Side-chain swaps in a nanobody against a gamma carbonic anhydrase family protein

The target is a gamma carbonic anhydrase family protein from Bacteroidota.

Target sequence: MALIKSVRGFTPEFGENCFLADNAAIIGDVKMGRDCSIWFSTVLRGDVNSIRIGDGVNIQDGSVLHTLYEKSTIEIGDHVSVGHNVTIHGATIKDYALIGMGSTILDHAVVGEGAIVAAGSLVLSNTIIEPGSIWGGVPAKFIKKVDPAQAKELNQKIAHNYLMYSDWYK

Starting nanobody, numbered sequentially along the chain: ELQLVESGGGLVQAGGSLTVSCAASGFTSSFPEMHWSRQAPGKERELVATILRWDKIEYADTVKGRFTISRDNAKNTLYLQMNSLKPEDTAMYYCARKIGMFSDEYYWGQGTQVTVSG

In silico complex, binder last:
């Protein structure tokens, strides 16, 4: 069973049909919607500020979500995929975005709807990634724009696959 | 099929009360942002009351203190309790639901007519 810990009077809340891996840690002011999957060795630490996660989100193995006290929050929209070993610190990830494994997303960055952050990228503080764009690198830069409808469809399939994978554990 | 169906509209005398409701079907989202809007004859559609994701509530100044938005998540139904009704509240009342957490687009119902006489 995942570590679910209350801090400062806040207890994590979950929608229906969520998968929480046995060694995930979910702490404090965290609220997530339905059909989410939180994979092995992840840490969602909502002790100093809030973490809000929509529906159908997968946060893959080893990823860490944290914020700045009184200065930033995390908001993740619907059907977002967060790859393995991603660090999200105080950023907004809009619906249907895909965050490539090993990336670091810093405070007040905004990843637009259906956008893709390439694996291993560093998205600096206050970076605005436009909807339907692909960015990558250290620091992350614009690479190209893709058809937003096509990106949404592809990214939604990835998010749906993680819901299927989670059913194997039940 | 995604569907929003408003009901409960009708004719009511000034000072009276009425509850309108909006049944949602085909939606799978948790805690959706929903709102009531209204459109009076010859006027632009205006926002009346919003229930945000995680149940924060906002009202237009013109209805604050008189109208109450609520929802029953188990029934997928949104409510608007309207008290102390005025002729100026006469309008077609629409239920709306945000398509996604960060979307600017909404699903809309067809509306229910509220007429305040007197």
């Amino acid at each position: 069973m995942a570590l679910i810990k209350s801090v400062r009077g806040f207890t994590p809340e979950f929608g229906e049909n969520c998968f929480l891996a046995d060694n995930a840690a979910i702490i404090g002011d965290v609220k997530m919607g339905r059909d989410c999957s939180i994979w092995f060795s992840t840490v969602l630490r909502g002790d100093v500020n809030s973490i809000r996660i929509g529906d159908g989100v997968n946060i893959q193995d080893g990823s860490v979500l944290h914020t700045l006290y009184e200065k930033s929050t995390i908001e993740i929209g619907d059907h977002v995929s967060v790859g393995h070993n991603v660090t999200i610190h105080g950023a907004t990830i809009k619906d249907y975005a895909l965050i490539g494994m090993g990336s670091t997303i810093l405070d007040h960055a905004v990843v637009g709807e259906g956008a893709i952050v390439a694996a291993g990228s560093l998205v600096l503080s206050n970076t605005i990634i436009e909807p339907g764009s692909i960015w990558g690198g250290v620091p992350a830069k614009f690479i190209k724009k893709v058809d937003p409808a096509q990106a949404k469809e592809l990214n939604q399939k990835i998010a749906h696959n993680y819901l299927m994978y989670s059913d194997w554990y039940k | 099929e995604l569907q929003l169906v408003e009901s409960g509209g009708g004719l009511v005398q000034a000072g009276g009360s009425l509850t309108v409701s909006c049944a949602a079907s085909g939606f799978t989202s948790s805690f959706p942002e929903m709102h009531w809007s209204r459109q009076a004859p010859g006027k632009e559609r205006e926002l009346v009351a919003t229930i945000l994701r995680w149940d924060k509530i906002e009202y237009a100044d013109t209805v604050k203190g008189r109208f109450t938005i609520s929802r029953d998540n188990a029934k997928n139904t949104l409510y608007l309790q309207m008290n102390s009704l005025k002729p100026e509240d006469t309008a077609m009342y629409y239920c709306a639901r945000k398509i996604g957490m960060f979307s600017d687009e909404y699903y809309w119902g067809q509306g229910t007519q509220v007429t305040v006489s007197g």

All structures and outcomes here are computed predictions, with no experiment behind them.

Step 1 makes two swaps in the binder, S to N at position 30 in CDR1 and G to K at position 100 in CDR3. S30 rests against target G33 and R34 and hydrogen-bonds to D55 and the R34 backbone, while G100 only grazes target D78 and D95. The variant ranks far lower than the starting design, which remains the incumbent. It has no reliable placement on the target. Either larger side chain might be hard to accommodate, but their effects cannot be separated.

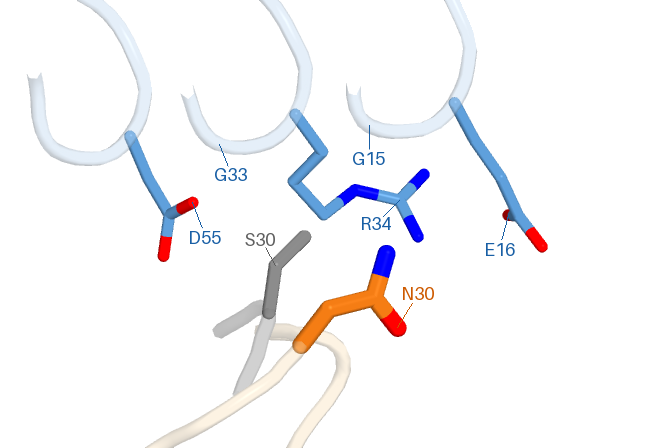
S to N at position 30, overlaid on the earlier pose, with the old side chain gray, the new one orange and target G15, E16, G33, R34 and D55 blue. Each close-up shows one of several predicted models, with close polar atoms joined by dashes; the discussion ignores those that don't recur across predictions.

Step 2 combines S to N at position 29 in CDR1 with W to Q at position 54 in CDR2. S29 brushes target R34 and D55, and W54 lies against target K31 and R52. This is a much poorer predicted binder, and its position on the target is uncertain. Glutamine may be a poor substitute for a broad ring beside those long basic side chains, though the swap at 29 could also contribute.

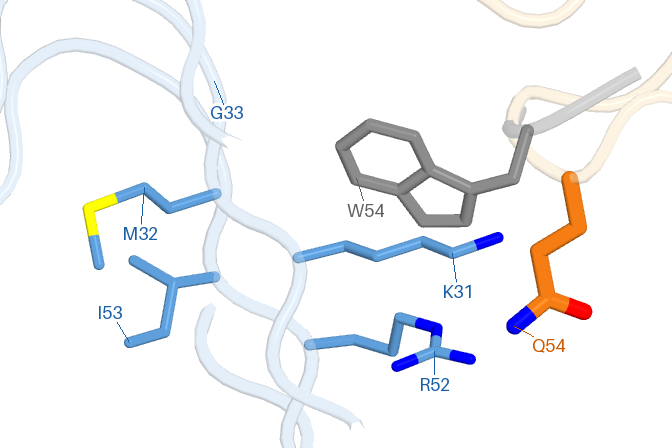
W to Q at position 54, overlaid on the earlier pose near target K31, R52 and I53.

Step 3 tries W to F at position 54 with M to T at position 101 in CDR3. W54 covers target K31 and R52, while M101 sits against target I76 and G77 and hydrogen-bonds through its backbone to D78 and D95. The pair ranks lower than the incumbent, with no dependable contacts to inspect. Both replacements are smaller, so lost packing is a plausible cause.

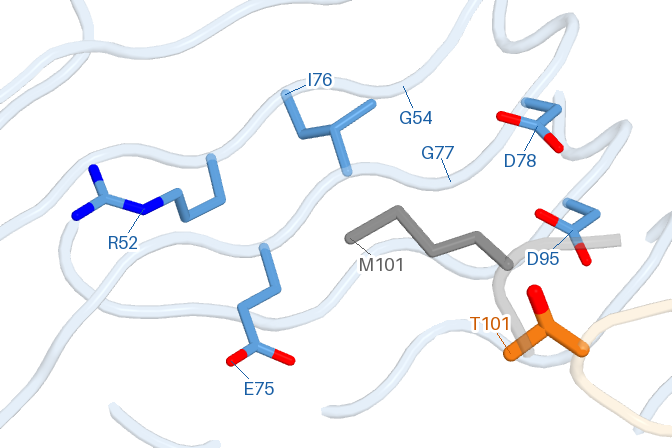
M to T at position 101, shown in the earlier pose with target I76, G77, D78 and D95.

Step 4 is a single swap in CDR2, R to H at position 53. The arginine forms salt bridges with target D55 and D78. With histidine, the nanobody ranks far lower and finds no convincing docking position. Histidine is shorter and mostly uncharged at neutral pH, so it probably cannot bridge these acidic loop residues.

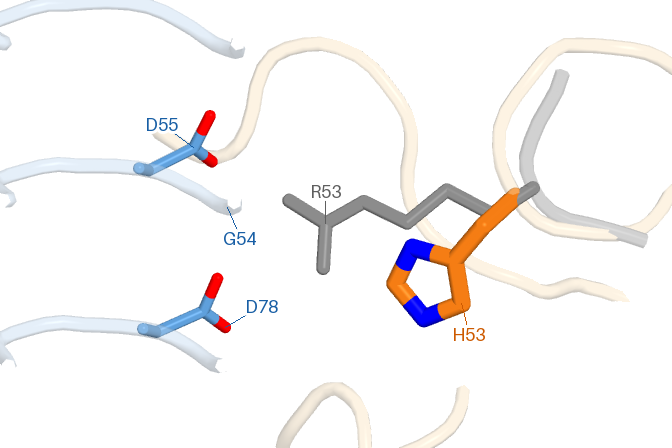
R to H at position 53, beside target G54, D55 and D78.

Step 5 changes G to A at position 100, where the glycine makes only marginal contact with target D78 and D95. The result is a better predicted binder and becomes the incumbent. A100 now nestles against target D95. Its methyl group likely fills a small gap, and alanine may also stiffen the CDR3 backbone next to M101 and F102.

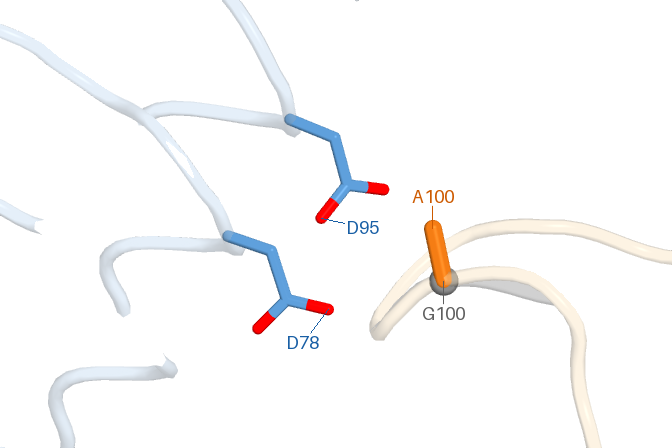
G to A at position 100, beside target D78 and D95.

Step 6, with A100 carried forward, swaps S to G at position 30. The serine touches target R34 and hydrogen-bonds to its backbone and to D55. The design ranks far lower, and no trustworthy complex emerges. In this incumbent, CDR1 seems to depend on the serine's hydroxyl or on its less flexible backbone.

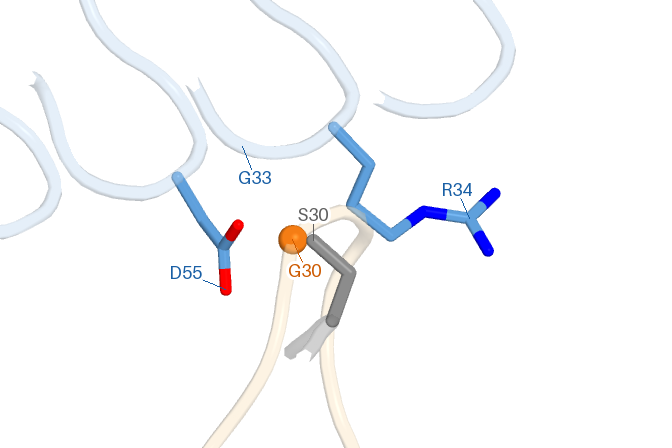
S to G at position 30, overlaid on the earlier pose near target G33, R34 and D55.

Step 7 changes S to Y at position 103, a CDR3 site that just reaches target D95. Tyrosine makes a much poorer predicted binder, with no well-defined placement. The serine's slight contact does not explain so large a drop.

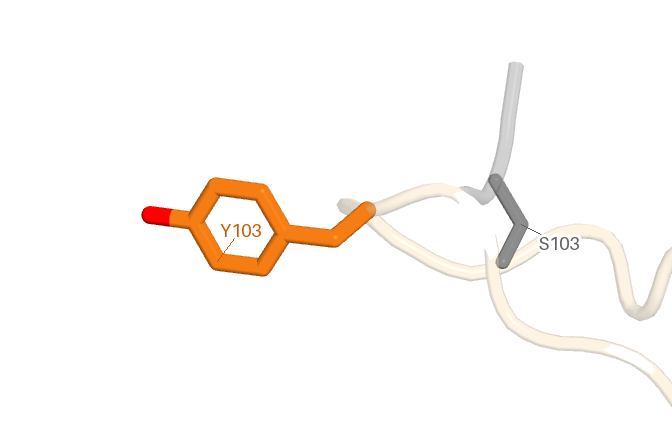
S to Y at position 103, shown in the earlier pose with no target residue near enough to draw.

Step 8 tests W to L at position 54, replacing the ring that lies on target strand residues K31 and R52. The variant ranks far below the incumbent and cannot be placed with confidence. Hydrophobicity alone appears insufficient here. A wide aromatic face can cover the stems of lysine and arginine and interact with their positive charges in ways leucine cannot.

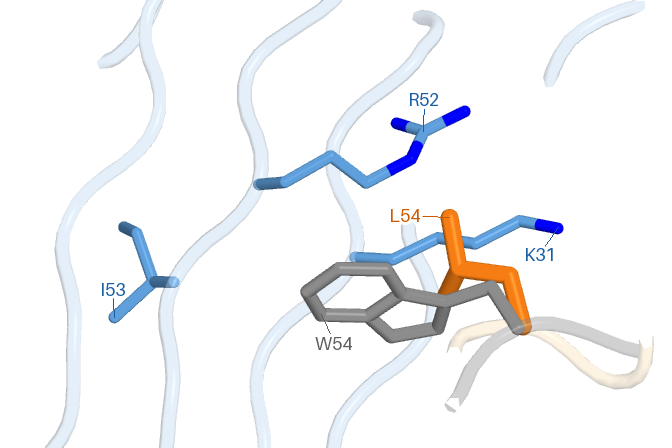
W to L at position 54, overlaid on the earlier pose near target K31, R52 and I53.

Step 9 pairs S to L at position 29 with F to I at position 102 in CDR3. S29 lightly touches target R34 and D55, whereas F102 fits against target E75, G77, T92, K94 and D95 and makes a backbone hydrogen bond to D95. Together the swaps give a far poorer predicted binder whose docking is unresolved. Losing the well-packed ring is the likelier cause, but this step does not isolate it.

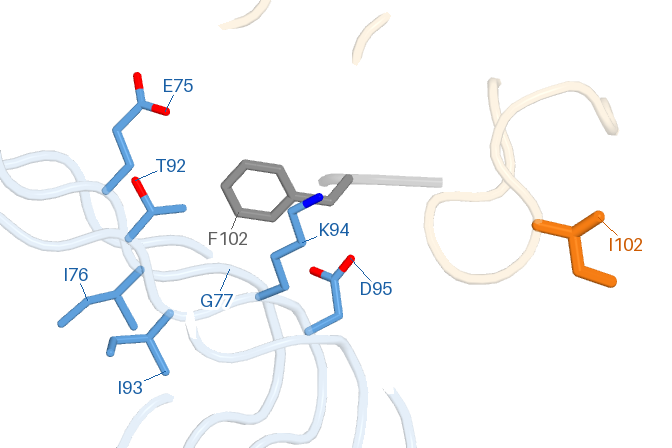
F to I at position 102, shown in the earlier pose with target E75, G77, T92, K94 and D95.

Step 10 introduces F to R at position 31 in CDR1 and F to K at position 102. F31 skims target G15, and F102 occupies the patch around target T92 and K94. The design ranks far lower, leaving no credible interface to examine. Acidic target residues are nearby, but the added positive charges apparently do not make up for the rings removed.

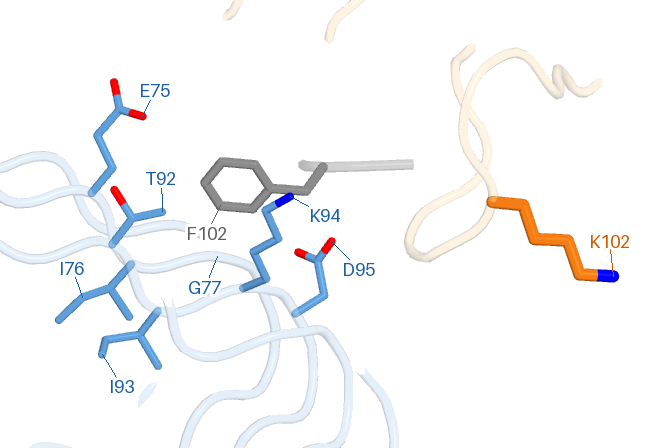
F to K at position 102, overlaid on the earlier pose near target E75, T92, K94 and D95.

Step 11 takes M to T at position 101 on its own. The methionine lies along target I76 and G77, with its backbone bonded to D78 and D95. Threonine yields a much poorer predicted binder with no settled orientation. Its short, beta-branched side chain may both lose the packing and disturb the backbone bonds. The drop in step 3 is milder, but the incumbents differ, so F54 cannot be credited with softening it.

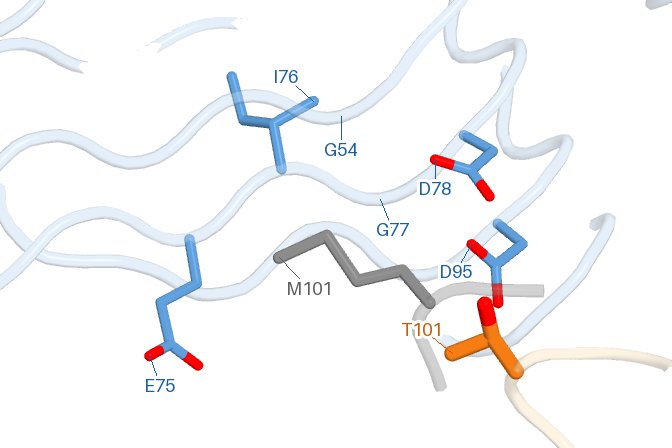
M to T at position 101, overlaid on the earlier pose near target E75, I76, G77, D78 and D95.

Step 12 joins W to Y at position 54 with M to K at position 101. W54 contacts target K31 and R52, and M101 contacts target I76, G77, D78 and D95. This combination ranks far lower, and its binding geometry is unclear. Tyrosine may cover too little surface, or lysine may bring charge where nonpolar packing is needed.

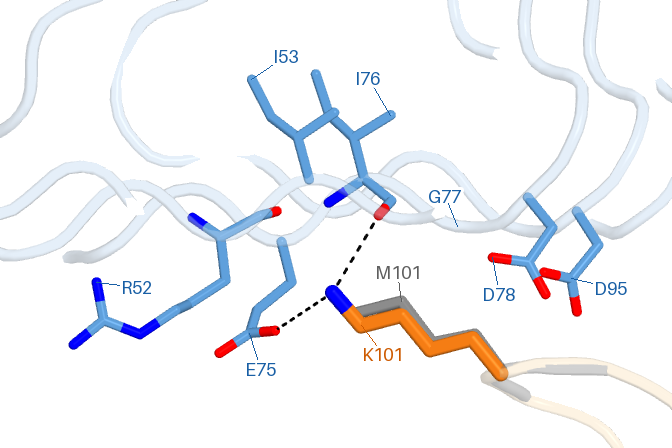
M to K at position 101, with target E75, I76, G77, D78 and D95.

Step 13 swaps S to D at position 29, on the fringe of target R34 and D55. The variant ranks about level with the incumbent, which keeps its serine. D29 makes the same glancing contacts. Any attraction to target R34 may be offset by repulsion from D55, or the side chain may be too loosely engaged to matter.

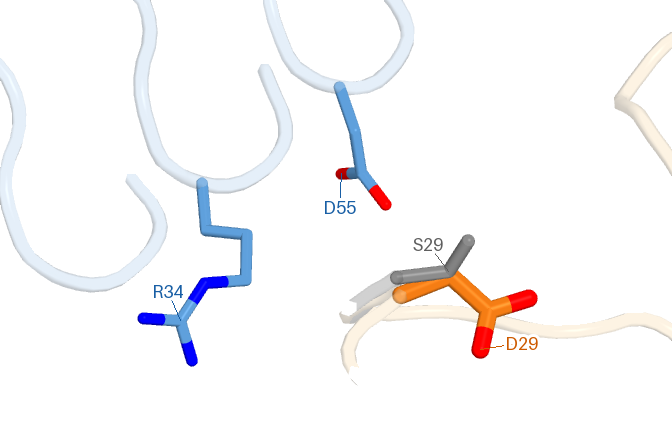
S to D at position 29, beside target R34 and D55.

Step 14 changes F to R at position 102, where the ring sits among target E75, G77, T92, K94 and D95. The arginine variant is a far poorer predicted binder and lacks a reliable bound arrangement. Together with the isoleucine and lysine variants, this suggests that the patch favors an aromatic ring despite the charged residues lining it.

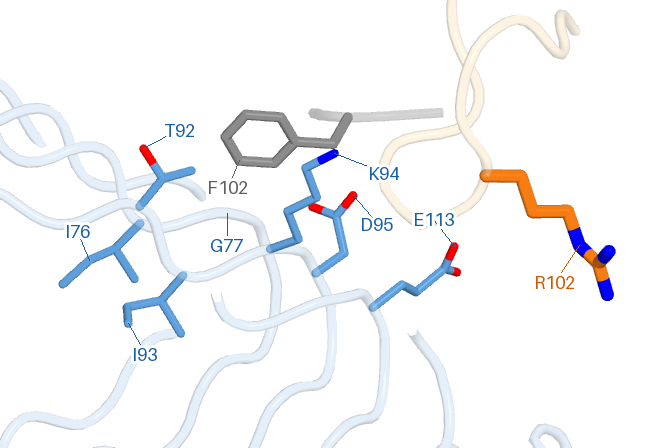
F to R at position 102, shown in the earlier pose with target G77, T92, K94, D95 and E113.

Step 15 makes the swaps T to Q at position 28 in CDR1 and E to D at position 105 in CDR3. T28 has only slight contact with target R34, and E105 has no persistent target partner. The design ranks higher, and both swaps pass into the new incumbent. Q28 grazes target R34 and D55, D105 still has no steady contact, and binder S30 loses its backbone hydrogen bond to target D55. These contacts do not explain the gain, and neither swap can be credited alone.

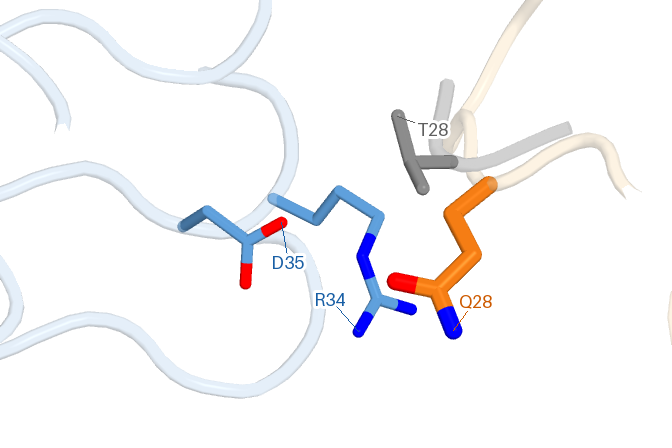
T to Q at position 28, beside target R34 and D35.

Step 16 combines S to G at position 30 with F to K at position 31. In the incumbent, S30 rests on target G33 and R34 and hydrogen-bonds to the R34 backbone, while F31 brushes target M32. The variant is a better predicted binder and takes over as incumbent. Neither G30 nor K31 holds a steady target contact. Instead, binder S29 gives up a hydrogen bond to target D55 and gains bonds to E16 and R34, engaging R34 through its backbone as well. Glycine may let CDR1 rearrange so that S29 becomes its anchor. The same glycine swap ranks far lower in step 6, so its effect seems to depend on the surrounding sequence, which now includes Q28, K31 and D105.

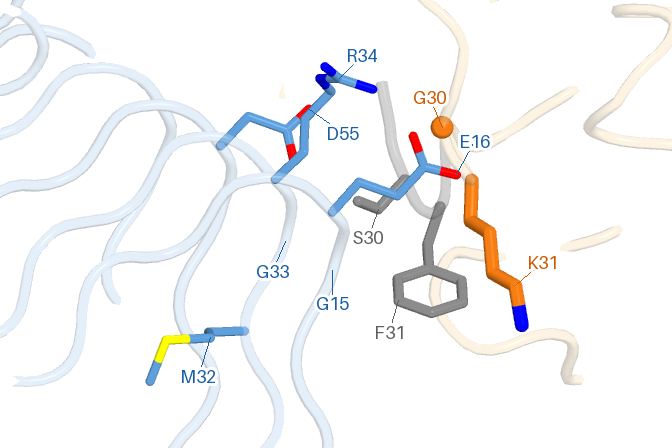
S to G at position 30 and F to K at position 31, with target E16, M32, G33, R34 and D55.

The best design overall is the one from step 16, a far better predicted binder than the start. It carries Q28, G30, K31, A100 and D105.

Final sequence: ELQLVESGGGLVQAGGSLTVSCAASGFQSGKPEMHWSRQAPGKERELVATILRWDKIEYADTVKGRFTISRDNAKNTLYLQMNSLKPEDTAMYYCARKIAMFSDDYYWGQGTQVTVSG

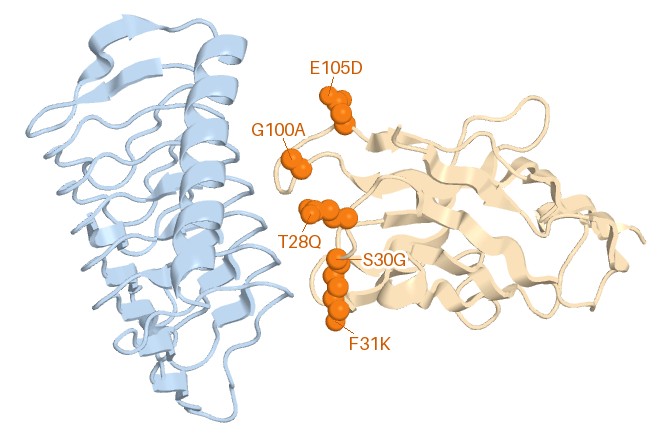
The whole final complex, with the target pale blue, the binder pale orange and the side chains that differ from the start as orange spheres.

Against this target, the predictions favor keeping the core of the CDR2 and CDR3 interface. Binder position 53 suits a long, positive arginine that reaches target D55 and D78, and position 54 suits a broad tryptophan ring over target K31 and R52. Position 101 suits a flexible, nonpolar methionine along target I76 and G77, and position 102 a phenyl ring against target E75, G77, T92, K94 and D95. This CDR3 stretch also holds target D78 and D95 through backbone hydrogen bonds, and a small alanine at position 100 adds packing beside them.

In CDR1, the predictions favor a serine placed to hydrogen-bond with the target loop around R34. Binder S30 fills that role at the start and S29 at the end, when Q28 also lies against target R34. They disfavor removing S30 with nothing to take over its bonds, putting smaller or differently charged residues at the core positions, and placing a bulky tyrosine at position 103.